Side-chain choices for an antibody Fv against an archaeal DUF1801 protein

The surface covered by this antibody Fv was a mostly helical face of an archaeal DUF1801 domain-containing protein, together with parts of the neighbouring loops. It combined several glutamates with exposed tyrosine and leucine side chains. All structures and binding outcomes here were predicted from modeled interfaces, and none was measured.

Target sequence: MAHEKMLYLWSLLVEQVKENSPRLRVKRDEVGDFRLTRKDGRSFCNVVAFRSHVSVFVLPSAYLPDLIPATLLARKSGVVTFKFGDEDDPLLPMVGEMIGRCYAARDLY

Starting Fv: VH: QVQLVQSGAEVKKPGASVKVSCKASGYISTNDRIHWVRQAPGQGLEWMGYINPAKDYTKYNEKFKGKATMTSDTSASTAYMELSSLRSDDTAVYYCARGNPGLLGGMDYWGQGTTVTVSS VL: DIVMTQSPSTLSASVGDRVTITCKASQSVYKILAWYQQKPGKAPKLLISDASSLYSGVPSRFSGSGSGTEFTLTISSLQPDDFATYFCQQSYRLIFTFGQGTKLEIK

Co-folded model of the target and the binder:
């Protein structure tokens, strides 16, 4: 079912984010809705499941666009937003790479 | 070709700790996970958690939080799992196993297992 | 929290038989299910991932099917080397649970 598929994709993306940003504040951790902030409360990354896609919101990528891996631009759907539709997407690990870069620069935006 | 080689069998008394090692030979990517799975005598398999050795990250089965500690030494290509406050029902074979994103949760290479016996 | 229940617990069959082992999940795991073979004194060996994807080097007589809450492992023509215990395993949200196992005995 599409909903089950999106929640699985969501869980893969959340794990990519967690693995690459280990010491941030968890603002929300609910099925289909995961949100991280810096210690000062500013948004860092949100992973939100929708009916037919999962969106990854990455506020630092808007301020520091050079941190976005070039291949991941194909999934960009807004100023801070990247969309994914399939758990077999070969670019899922690139989310982890982007998050790791943003985490290292987390005080620069 | 990846091979996982585990440390030898251990006999421990209740209340002690044990640390099992899992040395990888061959290539381990930055996205590979090393899982720990236990099997009590005559019983099924029980997932304990995993570590991503390249990325200071561990995920535990809630049952084993506070009981198991997973660490790694990337320069030695070795993952470790330590059990504290051992009880007789911790007697089991402990396996390490590799998983990666391309298998979507499947574990394709397994260590030979380490038997831990807890007896008074 | 997802409980995986296998049936039967023990299965006796003859060489050449078609055998089926069932795995039921307490809630949907989509298609995120693996099958393993384990022989006495040995580590498990991966047979199938994603409910139906045959792992490299596994004989084609093994197949898997199912999605959601019910899955099957089928051996189309049982060979003597297939005597073993078989486990299913879900990892739907990267929390891993195994079924209790099915022991396949060759008559």
């Amino acid at each position: 079912m599409a909903h089950e598929k999106m929640l699985y994709l969501w869980s893969l993306l959340v794990e990519q984010v967690k693995e690459n940003s280990p010491r941030l504040r968890v603002k929300r951790d609910e099925v289909g809705d995961f949100r991280l902030t810096r210690k000062d409360g500013r948004s860092f990354c949100n992973v939100v499941a929708f009916r037919s896609h999962v969106s990854v919101f990455v506020l630092p990528s808007a301020y520091l666009p050079d941190l976005i891996p070039a291949t991941l631009l194909a999934r960009k759907s807004g100023v801070v937003t990247f969309k994914f539709g399939d758990e077999d997407d070969p670019l899922l690990p690139m989310v982890g790479e982007m998050i790791g870069r943003c985490y290292a620069a987390r005080d620069l935006y | 070709q990846v091979q996982l080689v585990q440390s030898g069998a251990e006999v421990k008394k209740p209340g002690a700790s044990v640390k099992v090692s899992c040395k990888a030979s061959g290539y381990i990517s930055t996205n590979d996970r090393i899982h720990w799975v236990r099997q009590a005598p005559g019983q099924g398999l029980e997932w304990m958690g995993y570590i991503n050795p390249a990325k200071d990250y561990t995920k535990y089965n809630e049952k084993f939080k506070g009981k198991a500690t997973m660490t790694s030494d990337t320069s030695a290509s070795t993952a470790y799992m330590e059990l504290s406050s051992l009880r007789s029902d911790d007697t089991a074979v402990y396996y390490c196993a590799r998983g990666n994103p391309g298998l979507l949760g499947g574990m394709d290479y397994w260590g030979q297992g380490t038997t831990v016996t807890v007896s008074s | 929290d997802i409980v995986m229940t296998q049936s039967p617990s023990t299965l006796s069959a003859s060489v050449g038989d078609r055998v089926t082992i069932t795995c039921k999940a307490s809630q949907s795991v989509y298609k995120i299910l693996a099958w393993y073979q384990q022989k006495p004194g040995k580590a498990p060996k991966l047979l199938i991932s994603d409910a139906s994807s045959l792992y490299s080097g596994v004989p084609s007589r093994f197949s898997g099917s199912g999605s959601g809450t019910e899955f099957t492992l089928t051996i189309s023509s049982l060979q003597p080397d297939d005597f073993a215990t078989y486990f299913c395993q879900q990892s739907y949200r990267l929390i891993f649970t195994f079924g209790q196992g099915t022991k396949l005995e060759i008559k």

The prefixes H: and L: mark the binder's heavy and light chains, and residues without a prefix belong to the target. Numbering runs sequentially along each chain and follows no antibody scheme.

In the starting model, CDR-H1 and CDR-H2 gathered around Glu15 and Glu19, while CDR-L1 and CDR-L3 lay along the helix from Glu4 to Glu15 and reached over to Glu87. Each variant was made from, and compared with, the best design so far, called the parent.

1. The L:Lys31Trp mutation was predicted to compromise affinity severely. In the parent, this CDR-L1 lysine formed a salt bridge with Glu87 in a target loop. The variant could not be placed reliably, so its contacts are unknown, but a bulky, neutral indole cannot replace that charge pair.

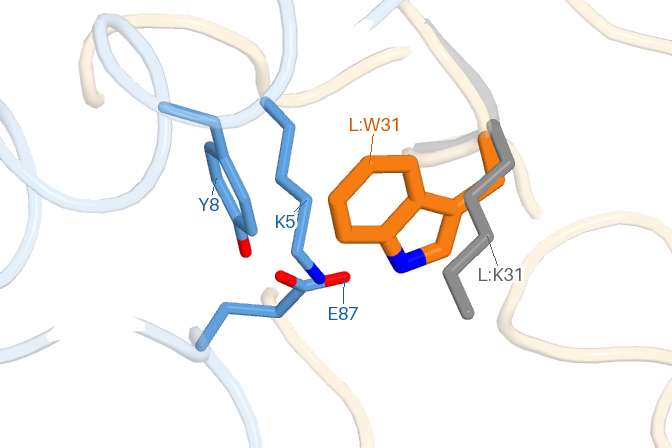
L:Lys31Trp is laid onto the parent's pose, with the old side chain in gray, the new one in orange, and target residues Lys5, Tyr8 and Glu87 in blue. The close-ups each come from a single predicted structure, whose polar contacts are dashed; the text follows the consensus of the predictions, so the two can differ.

2. Against the parent, L:Lys31Glu came out far worse in predicted binding. No dependable pose emerged, though in the old geometry a carboxylate would have faced Glu87 in place of the salt bridge. Since neutral and acidic replacements both fared badly, the missing positive charge is the simplest shared explanation.

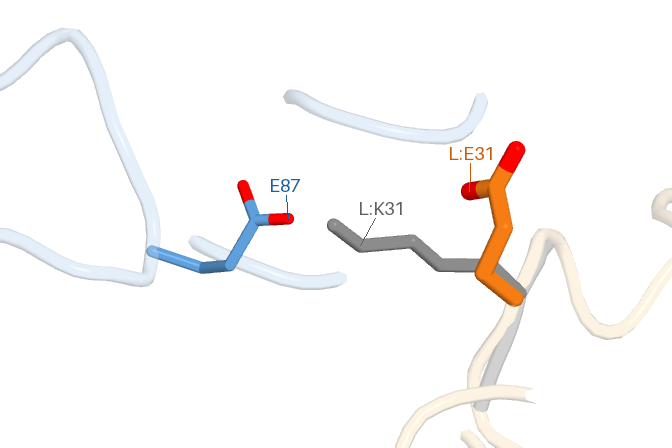
L:Lys31Glu is overlaid on the parent's pose beside target Glu87.

3. Modeling suggested that, with H:Lys55Asn, the binder lost much of its affinity. This CDR-H2 lysine had rested against Asn20. Asparagine is shorter and uncharged, so it may have lacked the reach or the attraction to this acidic region, but the variant's placement was too uncertain to tell.

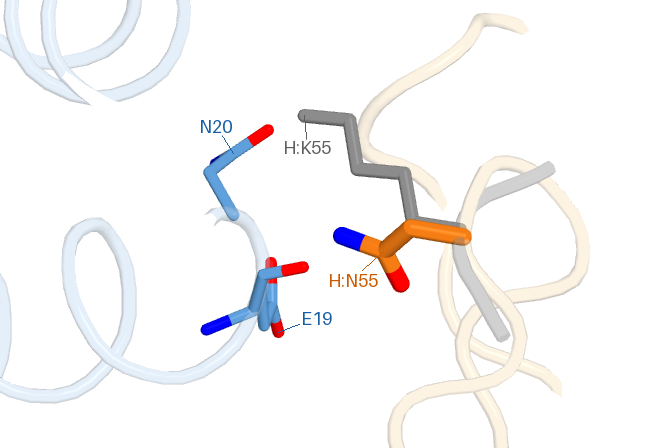
H:Lys55Asn is shown on the parent's pose with target Glu19 and Asn20.

4. The H:Asn52Ile mutation sharply reduced computed affinity. The asparagine, also in CDR-H2, had only grazed Glu19, and the variant gave no trustworthy pose, so the contacts do not explain so large an effect. A branched, nonpolar side chain may simply be a poor neighbour for a carboxylate.

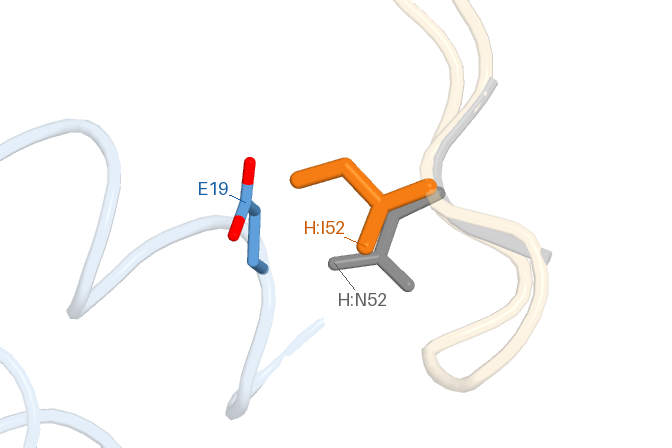
H:Asn52Ile is superimposed on the parent's pose next to target Glu19.

5. H:Tyr57Arg was predicted to bind far worse than the parent. This CDR-H2 tyrosine had hydrogen-bonded to Glu15 while lying against Glu15, Lys18 and Glu19. Arginine might look attractive between two glutamates, yet the model found no convincing arrangement for the complex. Positive charge was apparently no substitute for a rigid ring carrying a hydroxyl.

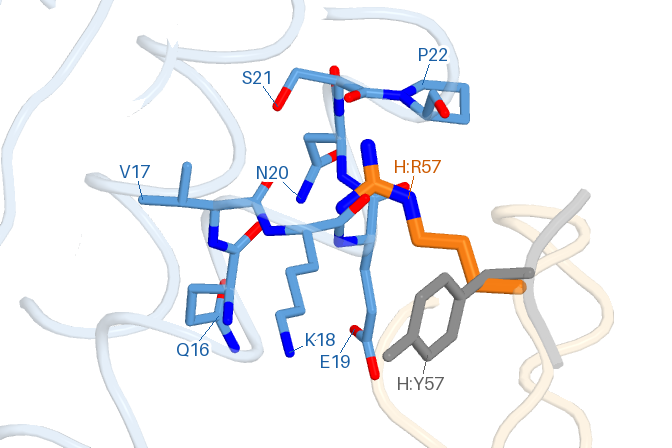
H:Tyr57Arg is laid onto the parent's pose along the target stretch from Gln16 to Pro22.

6. With L:Arg93Gln, modeling pointed to a large loss of affinity. The CDR-L3 arginine had leaned on Ser11 and Val31 without forming a salt bridge, which suggests that its hydrocarbon stem was the useful part. Glutamine offers less nonpolar surface, although the variant's pose was too doubtful to confirm that explanation.

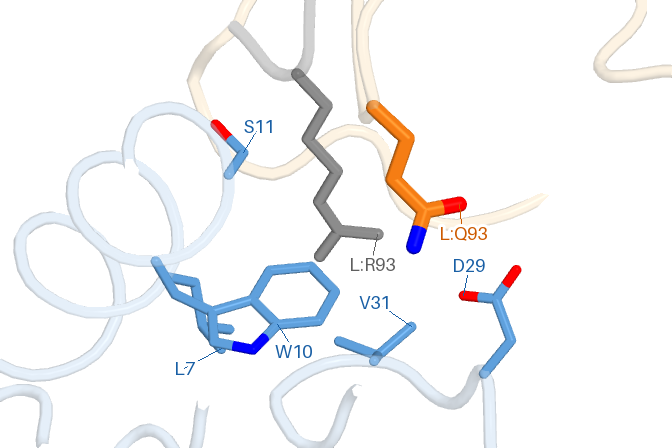
L:Arg93Gln is shown with nearby target residues including Leu7, Ser11 and Val31.

7. The H:Tyr57Phe mutation was predicted to weaken binding greatly. Phenylalanine keeps the ring and removes only the hydroxyl that had bonded to Glu15, yet even this left the complex without a reliable pose. Taken with the arginine variant, the result implies that this position needed both the ring and its hydrogen bond.

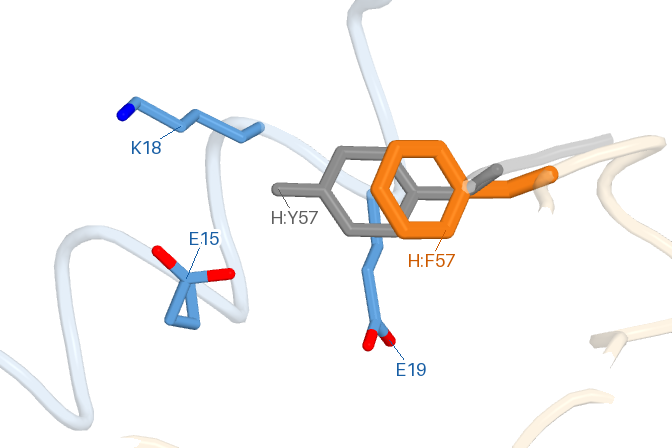
H:Tyr57Phe appears beside target Glu15, Lys18 and Glu19.

8. Compared with the parent, L:Ile32Met was far worse in modeled affinity. This CDR-L1 isoleucine had sat against Tyr8, and no firm contacts could be assigned to the methionine. Both are hydrophobic, so shape probably mattered, with a compact, branched side chain fitting the target's ring better than a long, flexible one.

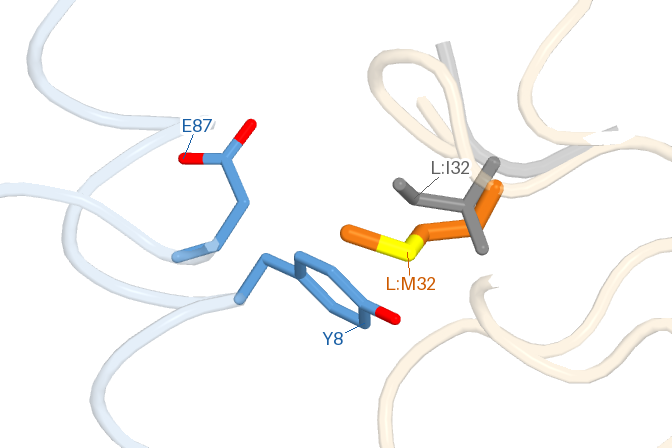
L:Ile32Met is overlaid on the parent's pose near target Tyr8 and Glu87.

9. Modeling suggested that L:Tyr30Lys cost the binder a great deal of affinity. The CDR-L1 tyrosine had spanned Glu4, Lys5, Tyr8 and Glu87, with a hydrogen bond to Glu87. Lysine could in principle pair with either glutamate, but presumably could not replace the broad ring surface. Its binding geometry remained unresolved, and the starting design was still the parent.

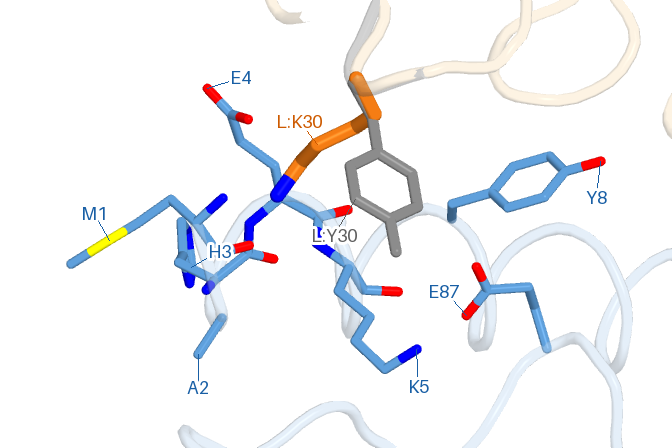
L:Tyr30Lys is placed on the parent's pose among target residues including Glu4, Lys5, Tyr8 and Glu87.

10. The H:Gly105Arg mutation boosted predicted affinity. Glycine at this CDR-H3 position had made no lasting contact with the target. Arginine lay against Tyr8 and hydrogen-bonded to it, bonded to the backbone of Glu87, and formed a salt bridge with Asp88. Its length and charged tip seem well suited to a site where an aromatic ring adjoins an acidic loop. The mutation was carried forward.

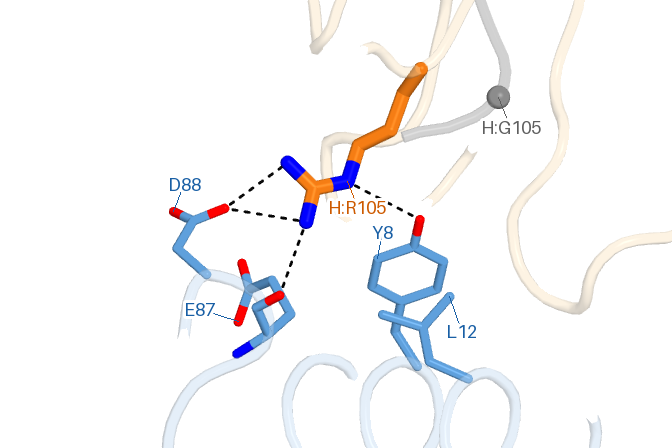
H:Gly105Arg is shown with target Tyr8, Leu12, Glu87 and Asp88.

11. Against the new parent, L:Arg93Leu came out better in computed binding. Leucine kept the contact with Ser11 and exchanged Val31 for Leu7, while elsewhere H:Lys55 gained a contact with Glu19. Glutamine and leucine both removed the charge, with opposite results, so nonpolar packing against the helix is the likelier requirement here. This variant became the parent.

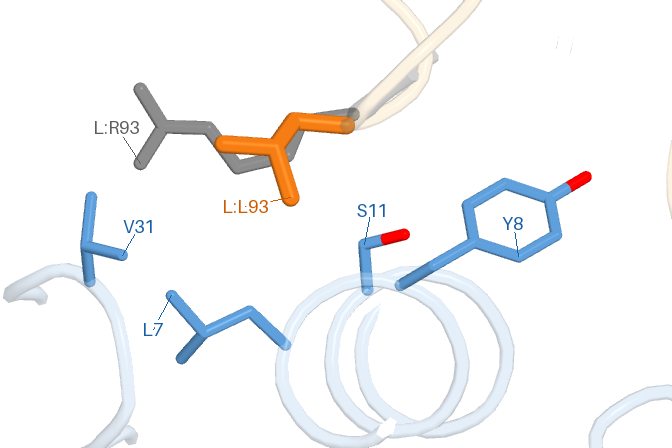
L:Arg93Leu appears with target Leu7, Tyr8, Ser11 and Val31.

12. Modeling indicated that, with L:Tyr30Ser, the binder lost affinity. In this parent, the tyrosine touched Glu4, Lys5, Tyr8 and Glu87 and hydrogen-bonded to Lys5 and Glu87. Serine kept only the contact with Glu4. As with lysine, the likely problem was losing the ring, which both covered the surface and held the hydroxyl within reach of its partners.

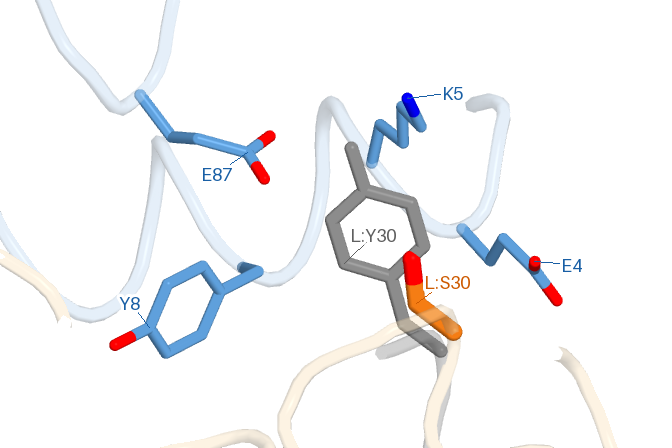
L:Tyr30Ser is drawn beside target Glu4, Lys5, Tyr8 and Glu87.

13. The H:Leu103Phe mutation left predicted affinity about where it was. The CDR-H3 leucine had no consistent target contact, whereas phenylalanine reached Pro93. Meanwhile, H:Lys55 lost its contact with Glu19. The two changes may have offset each other, or both may have been minor, and the parent kept its leucine.

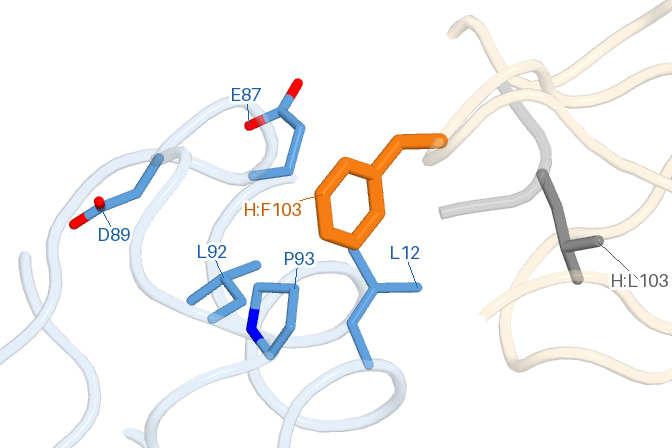
H:Leu103Phe is shown with the parent laid onto the variant's pose, near target residues including Leu12, Leu92 and Pro93.

14. H:Lys59Arg was roughly equivalent to the parent in modeled binding. Either side chain at this CDR-H2 position formed a salt bridge with Glu15, although arginine also brought its charge close to the like charge of Lys18. Preserving the bridge was probably enough to break even, and the mutation was not kept.

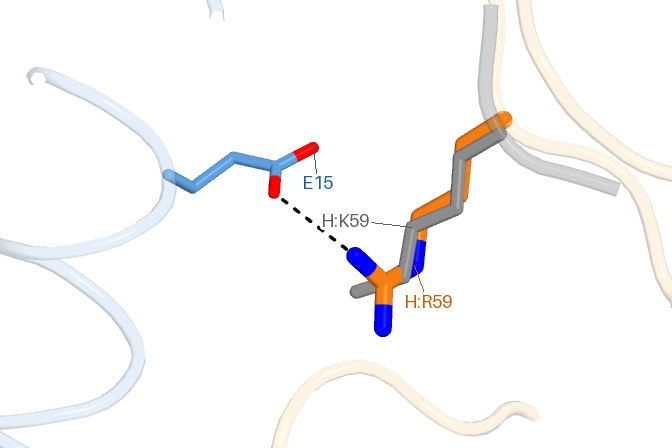
H:Lys59Arg is drawn next to target Glu15.

15. Modeling suggested that, with L:Leu94Met, the binder retained about the same affinity. The CDR-L3 leucine had contacted Leu12 and Glu15, while methionine contacted Ser11 and Glu15. This looks like an even exchange of packing along the helix, in contrast to the methionine tried at L:Ile32. The parent was unchanged.

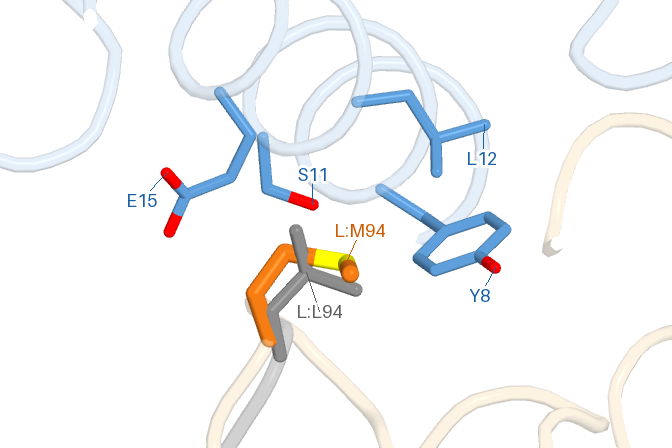
L:Leu94Met appears with target Tyr8, Ser11, Leu12 and Glu15.

16. The H:Gly102Phe mutation raised predicted affinity. This CDR-H3 glycine had merely brushed Leu12, but phenylalanine settled against Leu12, Gln16, Leu92 and Pro93. In addition, H:Pro101 gained a contact with Leu12 and H:Asn31 a hydrogen bond to Gln16. The ring probably helped by covering a largely hydrophobic patch, and it may have seated the neighbouring residues more closely. The mutation was kept.

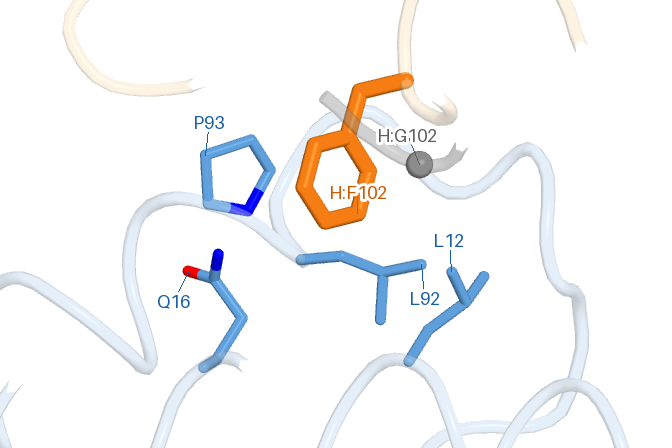
H:Gly102Phe is shown among target Leu12, Gln16, Leu92 and Pro93.

The best design overall combined H:Gly105Arg, L:Arg93Leu and H:Gly102Phe. It was predicted to bind far better than the starting Fv, and its interface was modeled with confidence.

Final Fv: VH: QVQLVQSGAEVKKPGASVKVSCKASGYISTNDRIHWVRQAPGQGLEWMGYINPAKDYTKYNEKFKGKATMTSDTSASTAYMELSSLRSDDTAVYYCARGNPFLLRGMDYWGQGTTVTVSS VL: DIVMTQSPSTLSASVGDRVTITCKASQSVYKILAWYQQKPGKAPKLLISDASSLYSGVPSRFSGSGSGTEFTLTISSLQPDDFATYFCQQSYLLIFTFGQGTKLEIK

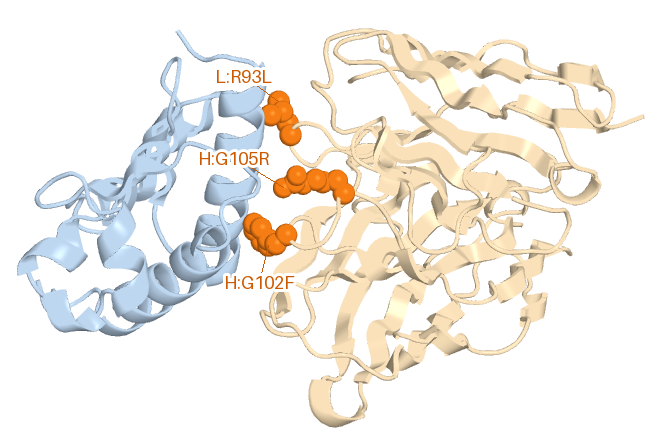
The whole final complex is shown with the target in pale blue, the binder in pale orange, and the side chains that differ from the start as orange spheres.

For this target, the predictions favored polar partners for the acidic regions and close packing on the helical surface between them. Around Glu15, that meant hydrogen bonds from H:Tyr50 and H:Tyr57 and a positive charge at H:Lys59, where arginine served about equally well. Glu19 and Asn20 were met by H:Arg33, the small polar H:Asn52 and the long H:Lys55. H:Arg33 and H:Tyr50 were never varied, so their importance rests on modeled contacts alone.

Around Glu4, Tyr8 and the loop carrying Glu87 and Asp88, the models favored the ring and hydroxyl of L:Tyr30, the branched shape of L:Ile32, and long, positive side chains at L:Lys31 and H:Arg105. On the less polar surface, they preferred L:Leu93 against Leu7 and the aromatic H:Phe102 against Leu12, Leu92 and Pro93, while L:Leu94 tolerated methionine.

The predictions argued against removing or reversing the charge of L:Lys31, shortening H:Lys55, making H:Asn52 hydrophobic, or trading the tested tyrosines for basic residues just because glutamates lay nearby. Even conservative swaps such as H:Tyr57Phe and L:Ile32Met were costly. The predicted gains came from keeping the established polar contacts, matching nonpolar surface with a nonpolar side chain, and replacing CDR-H3 glycines with residues that suited the target surface within their reach.